A lone tyrosine sits among the arginines and greasy side chains of a mostly helical patch on an SCP2 sterol-binding domain-containing protein from Actinomycetota. That patch is our target, and our binder is a 73-residue helical miniprotein. All structures and binding effects here are computed estimates that no experiment has tested.

Target: MPLGEALFQRYVRRSSDRRLERTAGSPRGLRFVFAQMARAYRPERADGWTGDIRYELTRSDGTTHTWTVTCEPSAAHARDSAAPQPDLTIKLSVADFLRVAAGDLDPAKALLSGRLDLEGDFTVAMRLAAMFGQPSPL

Starting binder: MKEKKKLAYMVGKESFPESADEFLEKFEERMLRVFEKYGAGNLSDDDIEDAFLEIVLNLMIEFSERAEREARQ

Structure prediction before any mutation:
């Protein structure tokens, strides 16, 4: 694990929801996290799929930040706006999003426990870990 | 001097290849300000670690923002 990822994971693991919302979960922090996620995108693992994934992230005060990751044939990019017709919508708290991004919260467990909700094309959801660089053999 | 180079390896050269010295200089400056503000003897080991990690996070965000602006020019 690269050192920067290990430090991010430790910060997320040590932080309360409110601390995460003020720091990595701020607008600037989320832009950084989504930029890293887009950079990690592996289009060869998408089986030719292209489309939009919309993230709806809630804060403890009930407000929502919406982000879209657009997956193209050779790259992905993120924007802090709502795709109007996403292939998949993922809903979870800002804090839990950061825990998933850090590898601290298993997204399958989050889904089963009701902490994460999915709407749309579940085949896209099934490919997310492979496409965004969760552990794979070198 | 040696510690600055170790820190650059620790934070990932890949993210900041041309700015490693600047990253380390800003990191050192911000950590010194924390010690000056609170007094080093008044900070627990957990307080020091939390400050360290938050400073690293903020610098990574700032350098990423600069890199994005420069890529658009």

The binder's third helix makes most of the contacts. Its L53, L57, M60, I61 and S64 cover a strip that includes the target's L7, Y11 and F32, while its acidic D46, E49, D50, E54 and E65 pair with target arginines. Each design mutates the incumbent, the best binder so far, which at first is the starting sequence.

Q: What does M10V do on the binder's first helix?

A: The predicted effect is neutral. Methionine rests against the target's L3, whereas the shorter valine finds no steady partner and the binder shifts. That contact appears dispensable, and the incumbent stays.

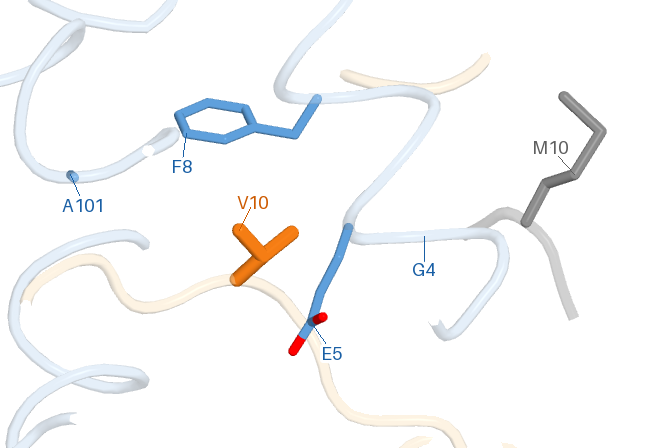
M10V near target G4, E5 and F8, with the old binder overlaid on the new pose, the old side chain gray, the new one orange and target residues blue. Each close-up shows one of several predicted models, with close polar atoms joined by dashes; the discussion ignores those that don't recur across predictions.

Q: How about E49D, E54R and L57Y, all on the third helix?

A: Their predicted effect is strongly negative. The glutamates originally form salt bridges, E49 with target R10 and R14 and E54 with R19, while L57 lies against Y11, T23 and A24. The mutant has no reliable placement. Putting arginine opposite R19 may cause repulsion, though the mutations cannot be judged separately.

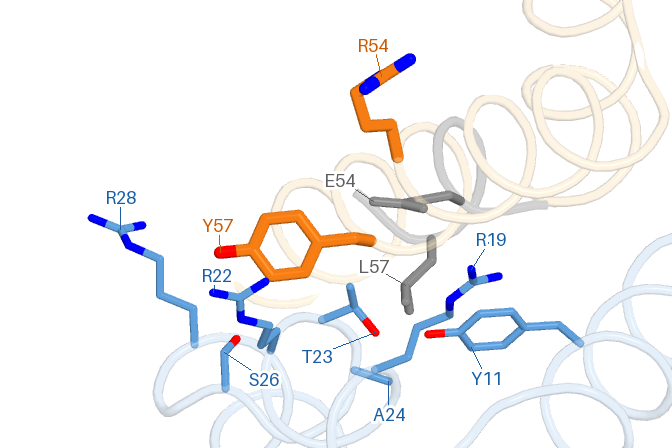
L57Y and E54R near target Y11, R19 and A24.

Q: What happens with E49Q, E54Y and E65W?

A: Again the predicted effect is strongly negative. All three remove a charge that pairs with the target, including E65's partnership with R28. The model cannot dock this design convincingly, perhaps because neutral side chains complement the arginines poorly.

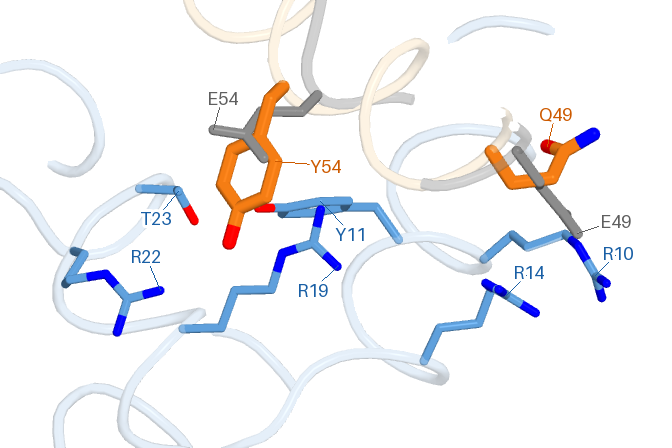
E54Y and E49Q, overlaid on the incumbent's pose, near target R10, R14 and R19.

Q: And D50I, V56I and E65Y?

A: This third-helix trio has a large negative predicted effect. D50 bridges target R14 and R19, which isoleucine cannot do, and tyrosine gives up the charge facing R28. V56 only grazes target L7. With the new pose uncertain, lost charge pairing is a plausible but unproven cause.

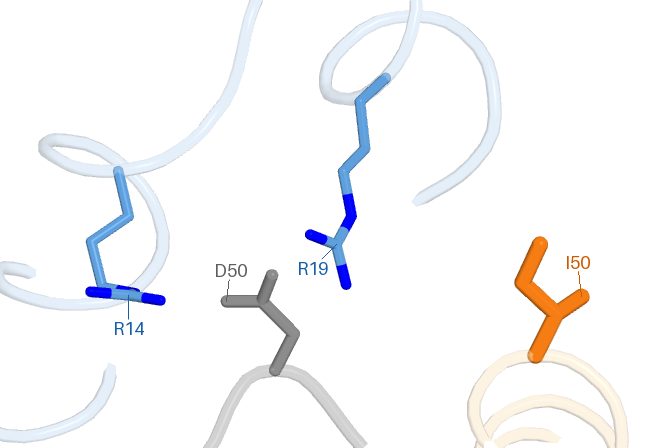
D50I, overlaid on the incumbent's pose, beside target R14 and R19.

Q: What does E49L do alone?

A: The predicted effect is essentially nil. Leucine loses the salt bridges to target R10 and R14 but still leans on R14, whose long side chain offers some nonpolar surface. The charge at 49 seems optional, though with nothing gained we keep the incumbent.

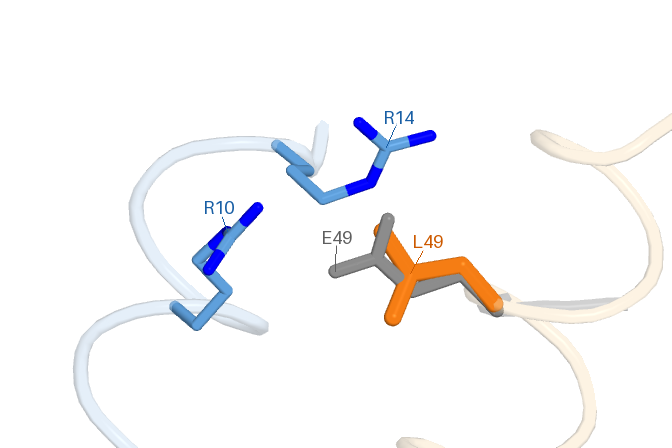
E49L beside target R10 and R14.

Q: Where do Y9F, D46S and I61D take us?

A: The predicted effect is sharply negative. Y9, on the first helix, has no stable target contact. D46 holds target R14 through a salt bridge and a backbone hydrogen bond, and I61 nestles against R28 and F32. No dependable pose emerges. Serine cannot keep the salt bridge, and aspartate probably suits F32's ring poorly.

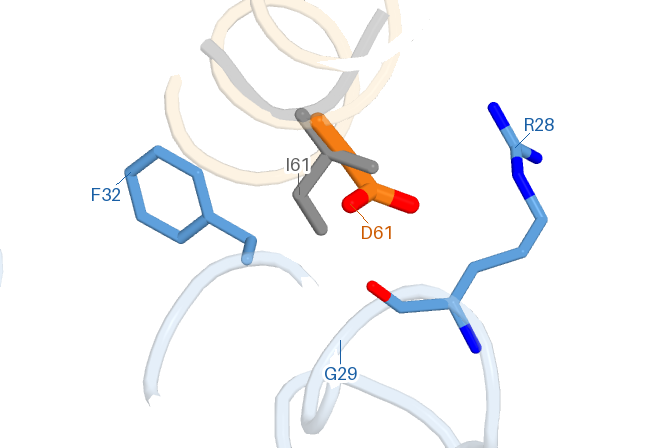
I61D, overlaid on the incumbent's pose, near target R28 and F32.

Q: What about D50M, L53I and L57N?

A: They produce a strongly negative predicted effect. The incumbent's L53 fits against target L7, R10 and Y11, with L57 on Y11 too. The mutations reshape one leucine, make the other polar and remove D50's charge. Any of these could explain why the binder no longer finds a clear position.

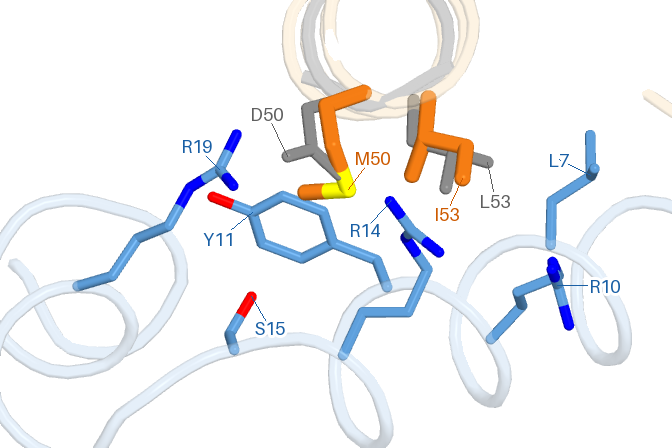
L53I and D50M, overlaid on the incumbent's pose, near target L7, Y11 and R19.

Q: How does E49L fare alongside D50Q and E65F?

A: Together, their predicted effect is heavily negative, and the docking is unreliable. Since E49L is neutral alone, suspicion falls on losing the salt bridges from D50 to target R14 and R19 and from E65 to R28. The losses may also compound.

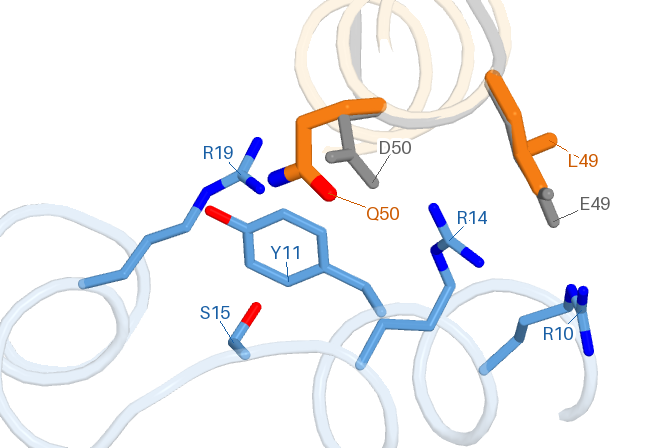
E49L and D50Q, overlaid on the incumbent's pose, near target R10, R14 and R19.

Q: What comes of V11S, E49D and E65Q?

A: A negative predicted effect. The binder's V11, on the first helix, has no steady target partner. Aspartate shortens the reach toward target R10 and R14, and glutamine removes the charge facing R28. Without a trustworthy pose, their shares of the loss are unclear.

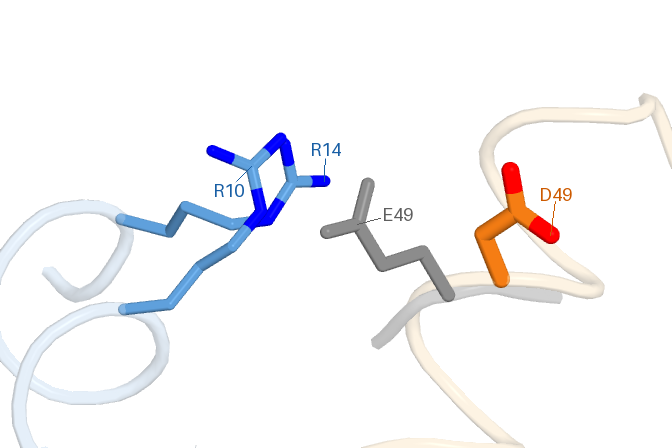
E49D, overlaid on the incumbent's pose, beside target R10 and R14.

Q: And M10L, I61E and E65Y?

A: Here the predicted effect is strongly negative, with no settled placement. Leucine keeps the position facing target L3 greasy. The other mutations put a charge where isoleucine covers F32 and remove R28's acidic partner, making them the likelier causes.

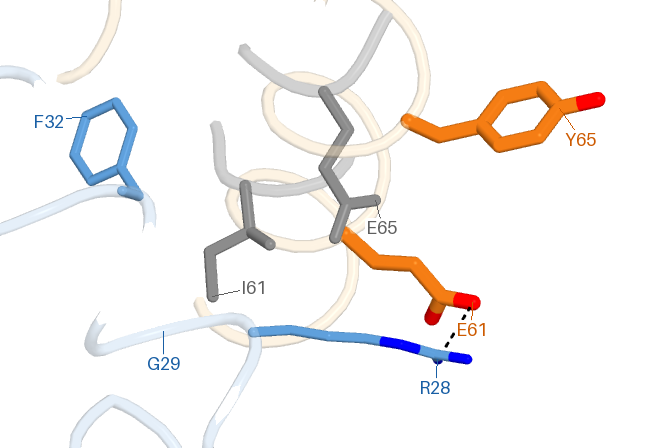
I61E and E65Y near target R28 and F32.

Q: What if we combine E49D, D50Y and I61K?

A: The predicted effect comes out negative. Beyond shortening the acid at 49, this removes D50's pairing with target R14 and R19 and brings a positive charge toward R28 and F32. The pose is doubtful, so an electrostatic mismatch remains an inference.

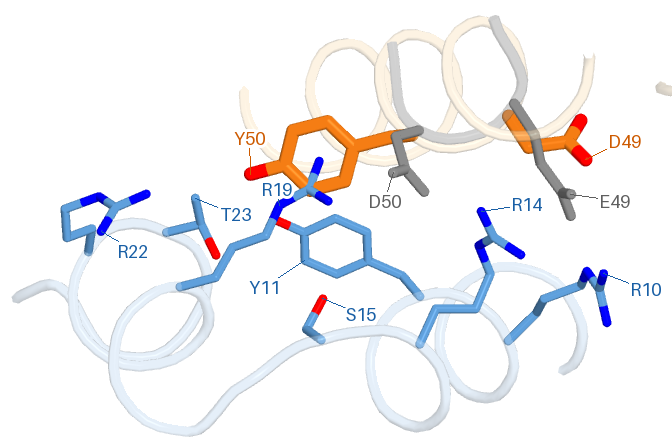
D50Y and E49D, overlaid on the incumbent's pose, near target R10, R14 and R19.

Q: How do M10V, D46W and L57W perform?

A: Their predicted effect is negative, and the model cannot place the binder with confidence. M10V is neutral alone, which points toward the tryptophans. One forfeits the salt bridge to target R14, and the other may fit awkwardly where leucine meets Y11, T23 and A24.

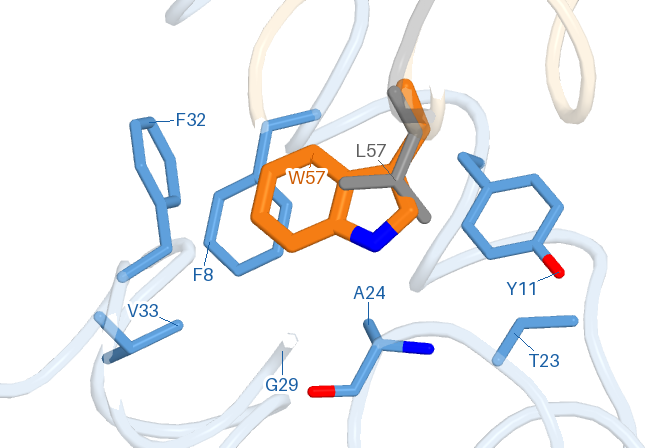
L57W near target F8, Y11 and F32.

Q: What does E28K do on the second helix?

A: The predicted effect is positive, making this the new incumbent. Neither glutamate nor lysine holds a steady target contact. The binder shifts, however: its V11 now meets target G4 and E5, and its G12 gains a backbone hydrogen bond with Q36. The contacts do not reveal how the charge reversal brings this about.

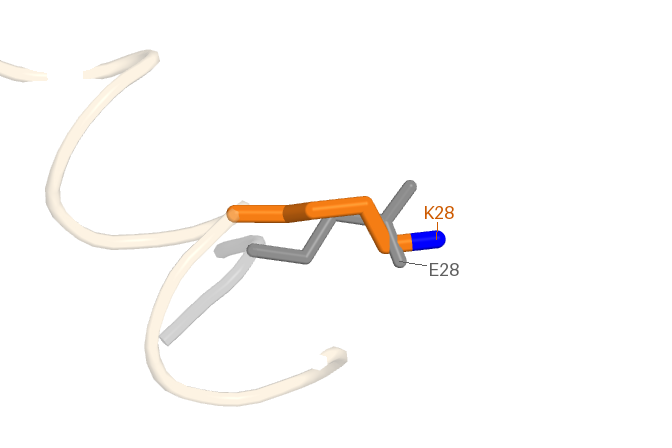
E28K, with no target residue close enough to draw.

Q: With K28 in place, what do V11A, D47E and N58Q do?

A: Their predicted effect is positive, and all three carry forward. Alanine gives up valine's contacts with target G4 and E5, while third-helix positions 47 and 58 have no lasting partners before or after. The pose moves, bringing binder I61 against target G29 and breaking the links from binder G12 to Q36 and binder E14 to R39. These changes do not readily explain the gain.

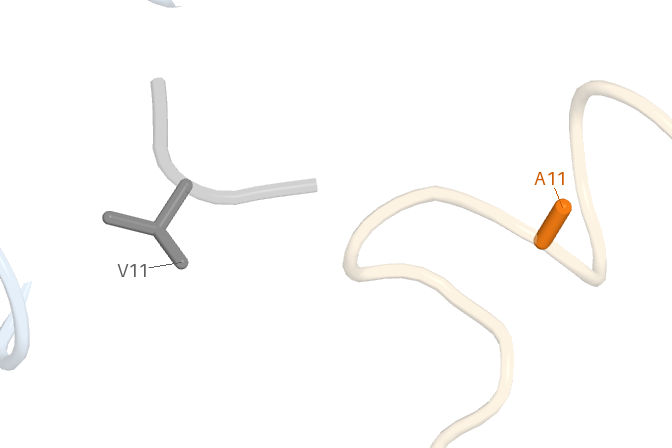
V11A, with the old binder overlaid on the new pose and no target residue close enough to draw.

Q: What about E54Y, V56I and S64T on the third helix?

A: The predicted effect is strongly negative, so the incumbent stands. Each position keeps its target neighbors: 54 touches Y11 and T23, 56 touches L7, and 64 touches F32. The contacts therefore offer no explanation. Removing an acid near the arginines could matter, as could adding beta-branched threonine to a helix.

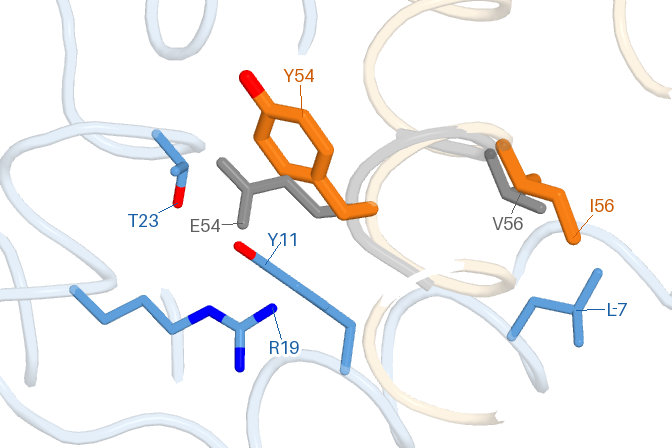
E54Y and V56I near target L7, Y11 and R19.

Q: And L57Y, M60H and S64W, along the same helix?

A: A large positive predicted effect makes this the incumbent. Where serine touches only target F32, tryptophan spreads across R31, F32 and A35, plausibly burying more surface. Tyrosine keeps F8 and A24 and trades Y11 and T23 for F32, which histidine merely brushes.

The binder's first helix also gains contacts, with its L7 and A11 on target L3 and its E14 on P2. The design advances despite losing the I61 contact with target G29 and the salt bridges from E49 to R14 and E68 to R31. No mutation can claim sole credit.

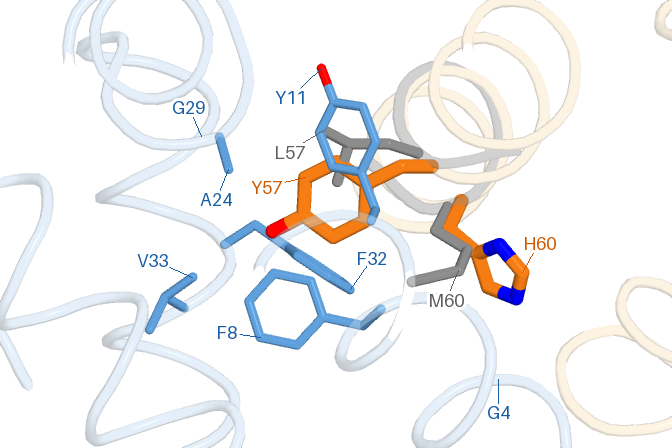
L57Y and M60H near target F8, A24 and F32.

Q: What follows from G12A, Y57L and H60M?

A: The predicted effect is positive, and we keep all three. Restored L57 regains target Y11, retains F8 and A24, and leaves F32. Methionine at 60, like histidine, only skims F32. A12 has no steady target contact but may stabilize the first helix better than glycine. Since two of the previous mutations are now undone, W64 looks like the lasting contributor, although it is never tested alone.

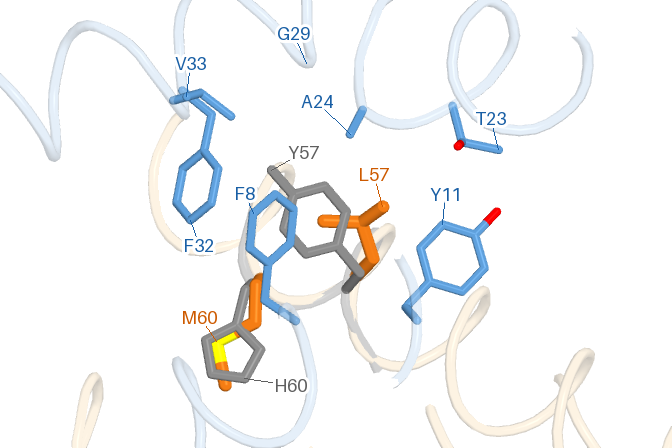
Y57L and H60M near target F8, Y11 and F32.

That design is the best overall, with a confidently modeled interface and predicted binding far better than at the start. It carries V11A, G12A, E28K, D47E, N58Q and S64W.

Final binder: MKEKKKLAYMAAKESFPESADEFLEKFKERMLRVFEKYGAGNLSDDEIEDAFLEIVLQLMIEFWERAEREARQ

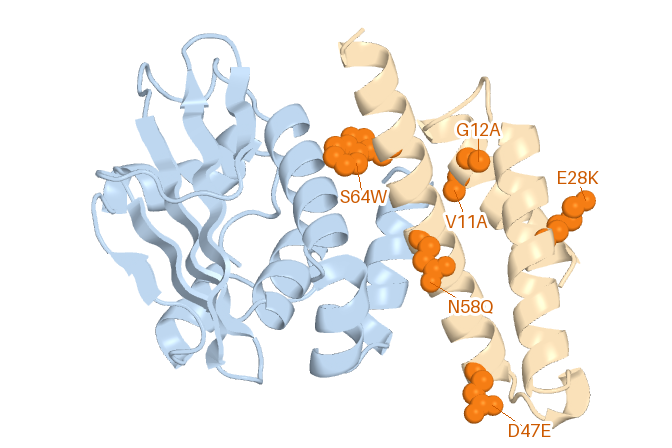
The final complex, with the target pale blue, the binder pale orange and side chains that differ from the start as orange spheres.

So what does this target want? The predictions favor a helix with a nonpolar center: leucines at binder positions 53 and 57 against target L7, F8 and Y11, isoleucine at 61 on F32, and a broad tryptophan at 64 over R31, F32 and A35. The binder's first helix adds cover for target L3.

Around that center, they favor acids facing the target's arginines: D46 for R14, D50 for R14 and R19, E54 for R19 and R22, and E65 for R28. Position 49 also tolerates leucine. They argue against stripping several acids at once, putting a charge at 61 or making 57 small and polar, though these cautions all come from mutations made in combination.